Scientist: A lysine on one of the target's helices stands out at this site, with nanobody residues gathered around it. The target is a BolA family transcriptional regulator from a Rhodobiaceae bacterium, with this sequence: MTQVCQIIEQKLRDTYTPQYLHISDESHLHAGHSGARPEGETHFRVHMVAALFDAMNRIDRQRHVLDCLADELQGPVHALALKLQSPKEAEKT

The starting nanobody is: QVQLQESGGGLVQAGGSLRLSCAASGSISSTYVMTWYRQAPGKQREWVATMTEDGRITYASSVEGRFTLSRDNAKNTVYLQMNSLKPEDTAVYYCNLVDIFRAYWGQGTQVTVSS

Predicted structure:
Amino acid sequence: MTQVCQIIEQKLRDTYTPQYLHISDESHLHAGHSGARPEGETHFRVHMVAALFDAMNRIDRQRHVLDCLADELQGPVHALALKLQSPKEAEKT
Amino acid sequence: QVQLQESGGGLVQAGGSLRLSCAASGSISSTYVMTWYRQAPGKQREWVATMTEDGRITYASSVEGRFTLSRDNAKNTVYLQMNSLKPEDTAVYYCNLVDIFRAYWGQGTQVTVSS
């Protein structure tokens, strides 16, 4: 939707080649914090399914993604909620 | 840089078998996965099976028990043995390798299962 979201999406697609990627800007859900910002871009939720995660434990997945998005987290992004699954794990939901 | 070449696709009768190959050439990082995906006309690309570098294998529920993934390390080749094929297995099958730096795709190979 916005420039920050597009950057996040591009970085994640380039690095992980996910079979599923959904990014939502949840800044509006923090009414006292983000209610006056029409474009948001401070709170994101990411659900990603990628085969590379079969080679990583849960801690390594989170660490790797946070490193991938370090510039955004040092800049406009205040909070990032991650759901990171292998393809097989995604079948069991 | 890694290049992937699929082969082994074709036309087969329902209940038959095919063996797909994915040969990898070039420099491969020590952490990677090799994955087969398939895409039927009008459908989204579907995950089929994954092998990690250390040889762990997972299968999509739709193919488990019928498909077997294996690897020949001497040839840097991954094989997908497809048995008990059904018309719904008809798709273009893609080989994919992902490491911590990049993803690589083959061109795909057509598998057609007639009833």
């Amino acid at each position: 939707m916005t420039q920050v979201c597009q950057i996040i999406e591009q970085k994640l697609r380039d690095t992980y080649t996910p079979q599923y990627l959904h990014i939502s800007d949840e800044s509006h859900l923090h009414a006292g914090h983000s209610g006056a910002r029409p474009e948001g871009e401070t709170h994101f939720r990411v659900h990603m399914v990628a085969a590379l995660f079969d080679a990583m434990n849960r801690i390594d997945r989170q660490r790797h993604v946070l490193d991938c998005l370090a510039d955004e987290l040092q800049g406009p992004v205040h909070a990032l909620a991650l759901k990171l699954q292998s393809p097989k794990e995604a079948e069991k939901t | 840089q890694v290049q992937l070449q699929e082969s082994g696709g074709g036309l087969v009768q329902a209940g038959g078998s095919l063996r797909l190959s994915c040969a990898a050439s070039g420099s491969i990082s020590s952490t990677y996965v090799m994955t087969w995906y398939r895409q039927a006309p009008g459908k989204q690309r579907e995950w089929v099976a994954t092998m990690t570098e250390d040889g762990r294998i997972t299968y999509a529920s739709s193919v488990e028990g019928r498909f077997t993934l294996s690897r020949d390390n001497a040839k840097n080749t991954v094989y997908l043995q497809m048995n008990s094929l059904k018309p719904e297995d008809t798709a273009v099958y893609y080989c994919n390798l992902v490491d911590i730096f990049r993803a690589y795709w083959g061109q795909g190979t057509q598998v057609t299962v007639s009833s």

Where does it sit?

Colleague: All structures and binding effects here are computed, not measured. Numbering runs sequentially along each chain, with no antibody scheme. Your lysine is the target's Lys88, which forms a salt bridge with the binder's framework Glu64. The binder's CDR1 and CDR2 cover target Ala51, Leu52 and Asp54, while CDR3 reaches Leu52 and Thr17.

Scientist: Is the effect of R56M in the binder's CDR2 positive, negative or null?

Colleague: Strongly negative, by prediction. Arg56 hydrogen-bonds to the backbone of target Asp54, and the mutant has no reliable placement. Methionine is long but cannot donate that bond, which may explain the loss.

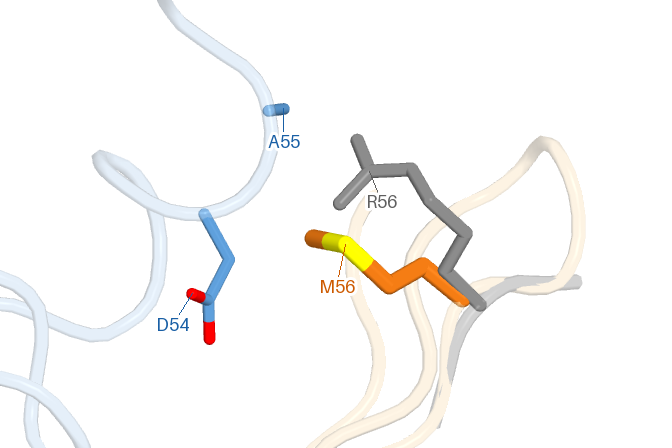
R56M overlaid on the earlier pose near target Asp54 and Ala55, with the old side chain gray, the new one orange and target residues blue. These views use one predicted model apiece and draw its polar contacts as dashes; a bond that most other predictions lack is treated as absent in the text.

Scientist: Should Y59T in CDR2 and D99S in CDR3 go into affinity maturation together?

Colleague: No, they are predicted to undermine binding. Tyr59 bonds through its backbone to target Lys88, and Asp99 only grazes target Thr15 and Leu52. Both side chains shrink and the binding mode becomes uncertain, but neither swap can be blamed individually.

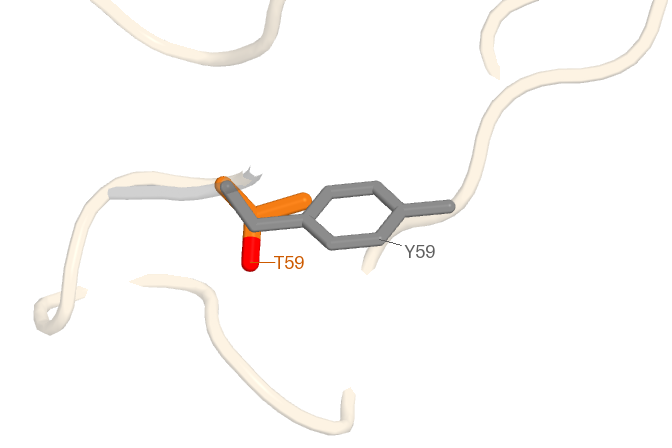
Y59T overlaid on the earlier pose, with no target residue close enough to draw.

Scientist: Would Y59E with V98I in CDR3 bind better or worse than the best design so far?

Colleague: Neither; predicted binding is about the same, so we keep the starting design. Glu59 retains the backbone bond to target Lys88, and Ile98 rests against target Leu52 as valine does. That bond apparently doesn't need the tyrosine ring.

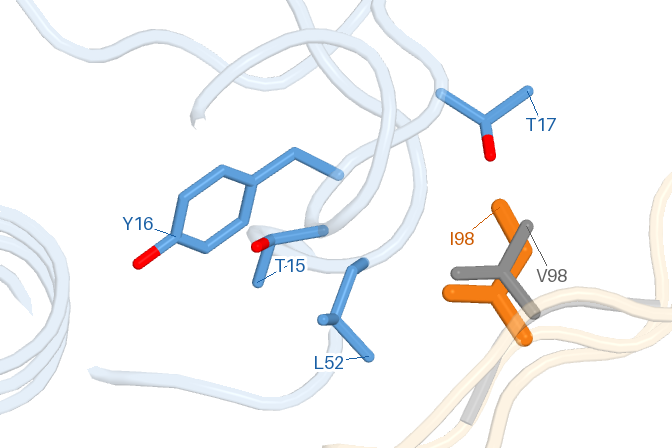
V98I beside target Thr15, Tyr16, Thr17 and Leu52.

Scientist: Does R56F favour or disfavour binding?

Colleague: It heavily disfavours binding in the model. Phenylalanine cannot reproduce arginine's bond to the target's Asp54 backbone, and no dependable pose emerges. With both hydrophobic replacements faring badly, I infer that arginine's polar, charged tip matters.

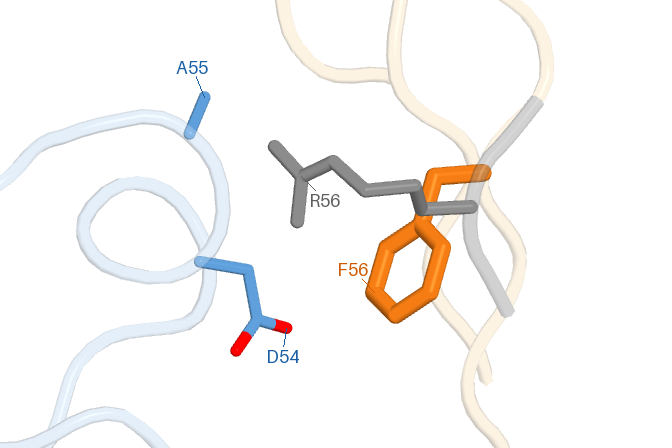
R56F beside target Asp54 and Ala55.

Scientist: Should I expect T58H in CDR2, with D99E, to boost binding?

Colleague: No, expect a steep decline. Thr58 lies against target Lys88, while Asp99 is marginal to the interface. The mutant's position is unresolved. Histidine might crowd the lysine, though the longer acid at 99 could also contribute.

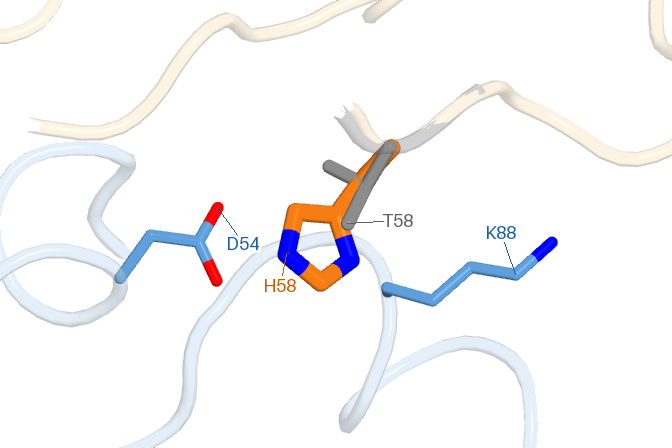
T58H overlaid on the earlier pose near target Asp54 and Lys88.

Scientist: What is the effect on affinity of T58Q with I100F in CDR3?

Colleague: The predicted effect is sharply negative. Glutamine lengthens the side chain beside target Lys88, and phenylalanine adds a ring where Ile100 skims target Thr15, Leu52 and His64. No convincing complex results. Both mutants enlarging Thr58 suffer, but each carries another swap, so crowding remains a guess.

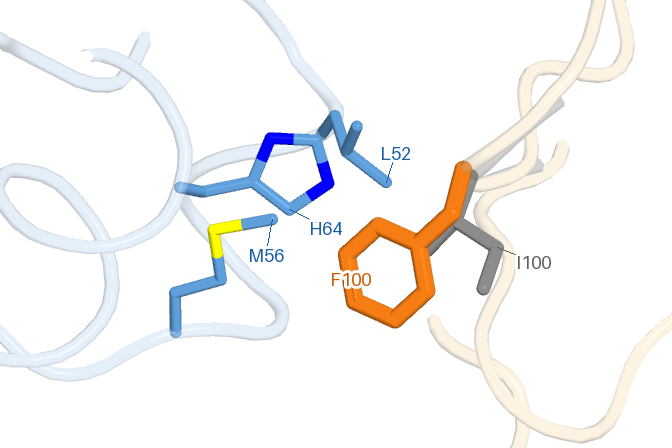
I100F beside target Leu52, Met56 and His64.

Scientist: Should the CDR2 pair T50R and T52H go forward?

Colleague: No, they look very damaging to modelled binding. Thr50 brushes target Ala51 and Asp54, and Thr52 sits against Asp54. Arginine near an aspartate sounds attractive, yet the mutant finds no clear pose. Perhaps there is too little room for the larger pair.

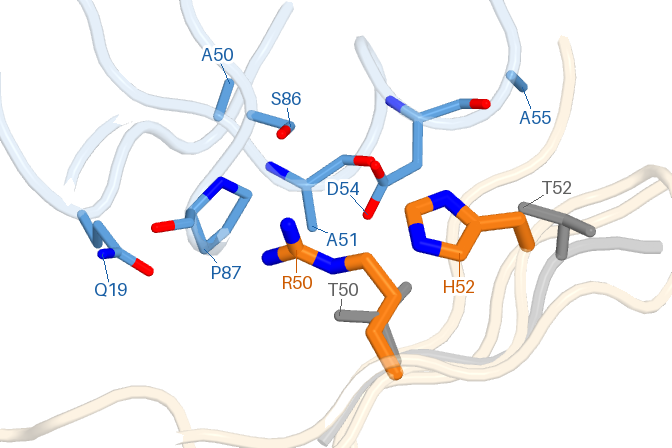
T50R and T52H overlaid on the earlier pose near target Gln19, Ala51, Asp54, Ala55 and Pro87.

Scientist: Would V33F with T35F, both in CDR1, bind better or worse?

Colleague: Far worse than the best design so far, by prediction. Val33 nestles against target Ala51 and Leu52, and Thr35 against Ala51. With the rings in place, the docking is unreliable. Hydrophobic groups suit this patch chemically, so size is the likelier problem.

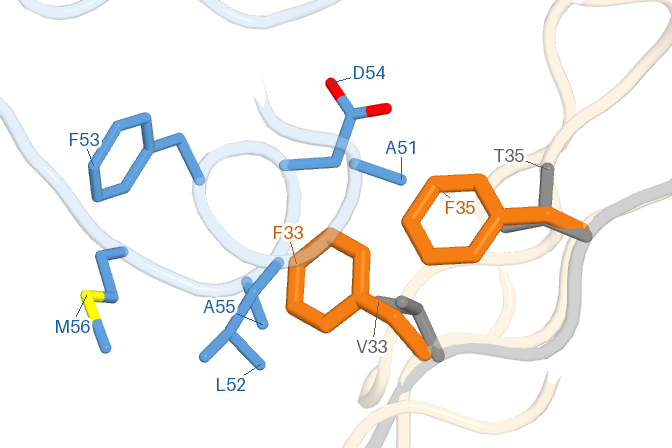
V33F and T35F overlaid on the earlier pose near target Ala51, Leu52 and Asp54.

Scientist: Does A103L in CDR3 favour or disfavour binding?

Colleague: It strongly disfavours predicted binding. Ala103 touches target Thr17 with just a methyl group, and the leucine mutant has no trustworthy placement. The chains probably come too close there for a branched side chain.

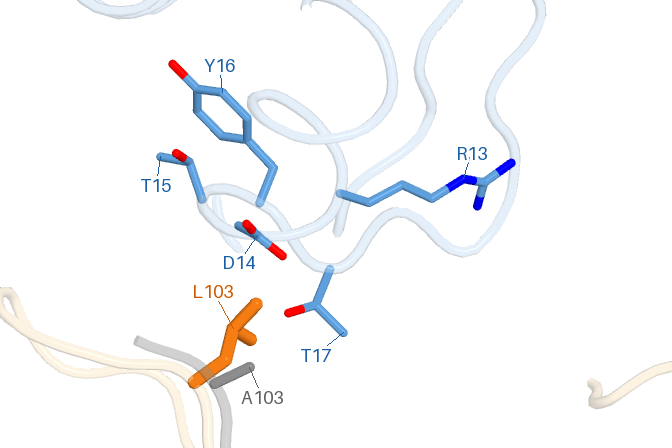
A103L overlaid on the earlier pose near target Asp14, Thr15, Tyr16 and Thr17.

Scientist: Should I expect a boost from T31I in CDR1 with D99N?

Colleague: Yes, a boost is predicted, and this becomes the best design so far. Position 31 still only grazes target Ala55, and position 99 target Thr15 and Leu52, but binder Ile100 now settles against target His64. Removing the charge at 99 might help CDR3 approach, or the more hydrophobic Ile31 might contribute. The pair doesn't separate them.

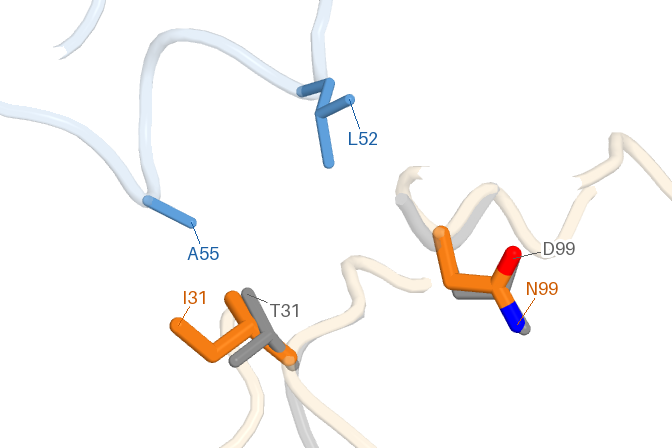
D99N and T31I with target Leu52 and Ala55.

Scientist: On that background, is T35W positive, negative or null?

Colleague: Strongly negative in the prediction. Thr35 has only a light contact with target Ala51 in this design, yet tryptophan leaves the pose undetermined. Together with the earlier phenylalanine pair, that suggests a light contact needn't mean space for a ring.

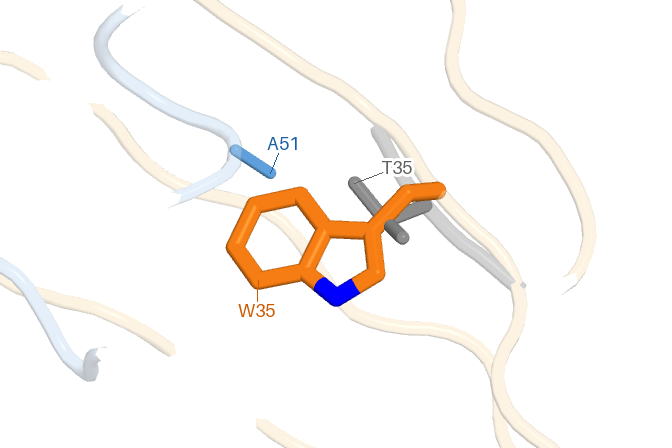
T35W overlaid on the earlier pose near target Ala51.

Scientist: Should T52V go into the maturation round?

Colleague: It's optional; predicted binding is essentially unchanged, and we keep threonine. Valine has nearly the same shape, holds the contact with target Asp54 and adds one with Ala55. The hydroxyl seems dispensable, and an extra contact doesn't guarantee a gain.

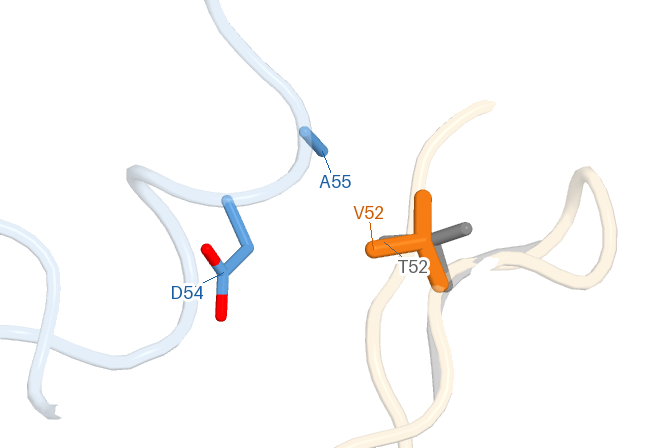
T52V beside target Asp54 and Ala55.

Scientist: Would I57L in CDR2 bind better or worse than the best design so far?

Colleague: Worse, according to the model. Neither side chain touches the target consistently, so contacts don't explain it. Isoleucine's branching near the backbone may help position the neighbouring binder residues Arg56 and Thr58.

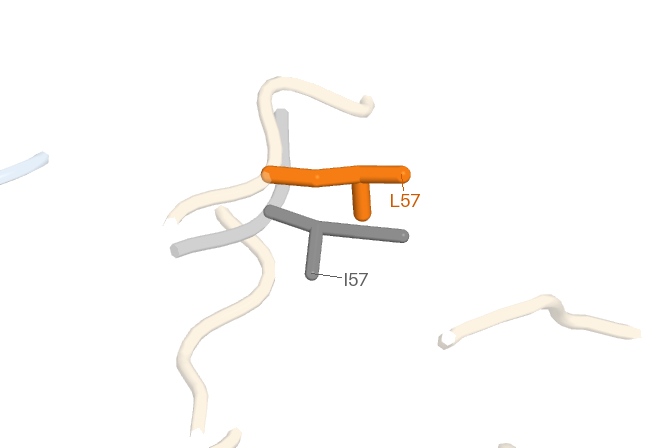
I57L, with no target residue close enough to draw.

Scientist: Does S30G in CDR1 favour or disfavour binding?

Colleague: It favours predicted binding and is carried forward with T31I and D99N. Position 30 has no lasting target contact before or after, but binder Thr52 now reaches target Ala55. T52V makes that contact without benefit, so it is a weak explanation. Glycine's backbone freedom may let the loop settle differently.

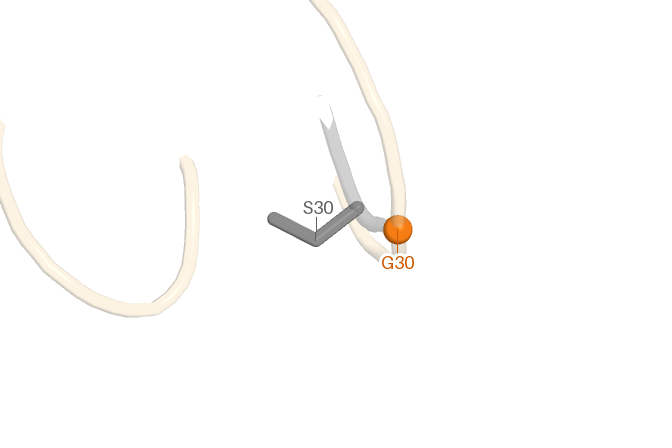
S30G, with no target residue close enough to draw.

Scientist: Should I expect A103G to boost binding?

Colleague: Yes, a large boost is predicted, making this the best design so far. In place of alanine's contact with target Thr17, Gly103 forms a backbone-to-backbone hydrogen bond with target Asp14. Binder Asn96 gains a hydrogen bond to Thr17, while Thr58 loses its contact with target Lys88. Removing the methyl plausibly lets the backbones approach, which also fits leucine's poor showing.

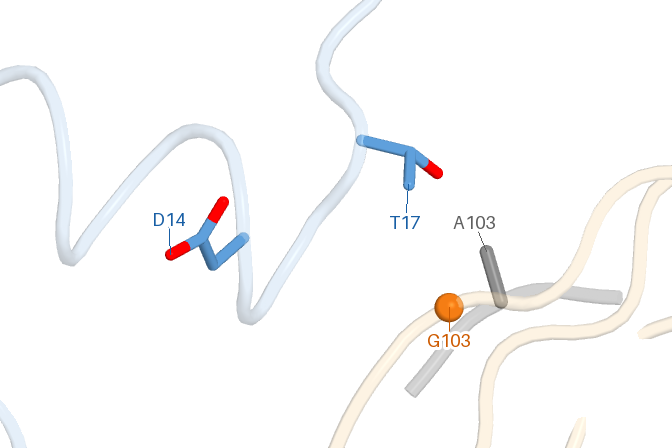
A103G beside target Asp14 and Thr17.

Scientist: Is the effect of V33A positive, negative or null?

Colleague: Strongly negative by prediction, so valine stays. Val33 covers target Ala51 and Leu52, and the alanine mutant has no well-defined pose. Trimming it probably leaves a gap at that hydrophobic patch. Since the mutant containing Phe33 also fares badly, valine may be about the size that fits.

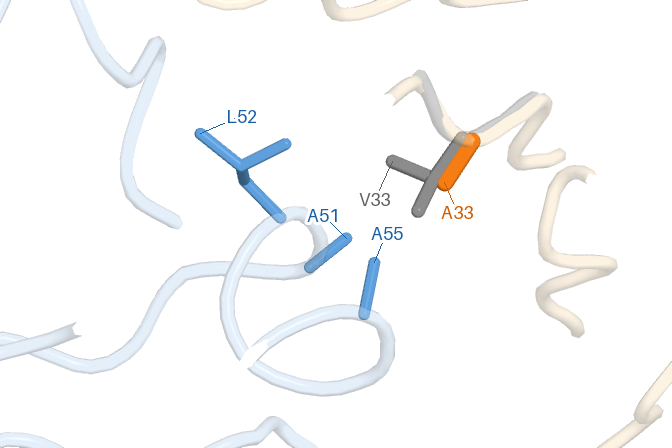
V33A overlaid on the earlier pose near target Ala51, Leu52 and Ala55.

Scientist: Which design comes out best overall?

Colleague: The one carrying S30G, T31I, D99N and A103G. It is predicted to bind far better than the start, with a confidently modelled interface. Its sequence is: QVQLQESGGGLVQAGGSLRLSCAASGSISGIYVMTWYRQAPGKQREWVATMTEDGRITYASSVEGRFTLSRDNAKNTVYLQMNSLKPEDTAVYYCNLVNIFRGYWGQGTQVTVSS

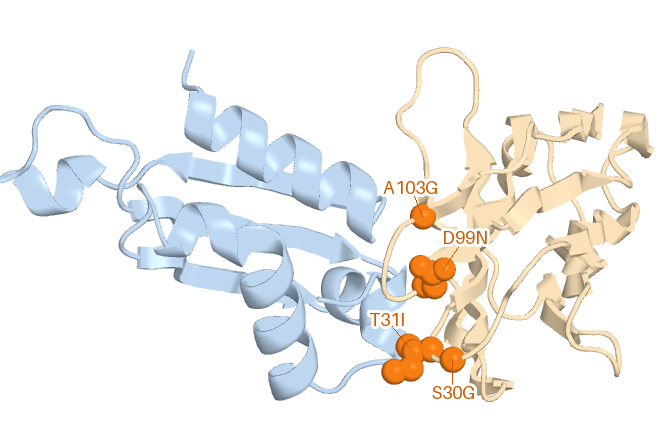
The whole final complex, with the target pale blue, the binder pale orange and side chains that differ from the start as orange spheres.

Scientist: So what does this target want from a binder?

Colleague: The predictions favour compact side chains and backbone hydrogen bonds. Over the target's Ala51, Leu52 and Tyr16, they favour binder Val33, a small Thr35, and a branched hydrophobic residue at 98. Around target Asp54, they favour Arg56 bonding to the backbone, Thr58 supplying another hydrogen bond, and threonine or valine at 52.

In CDR3, Gly103 lets the backbone meet target Asp14, Asn96 bonds to target Thr17, and Ile100 makes a backbone bond with target His64. Gly30 helps too, as do Ile31 and Asn99 taken together.

In the framework, Trp47 lies against target Pro87 and Lys88, Trp105 against Thr17, Ser61 bonds to Glu91, and Glu64 pairs with Lys88, though no mutant tests these. The backbone bond from binder position 59 to Lys88 survives with either tyrosine or glutamate.

The predictions argue against hydrophobic replacements for Arg56, bulk at 35 or 103, shrinking Val33, and leucine at 57. Larger residues at 33, 50, 52, 58 and 100 also look risky, though that evidence comes only from paired swaps.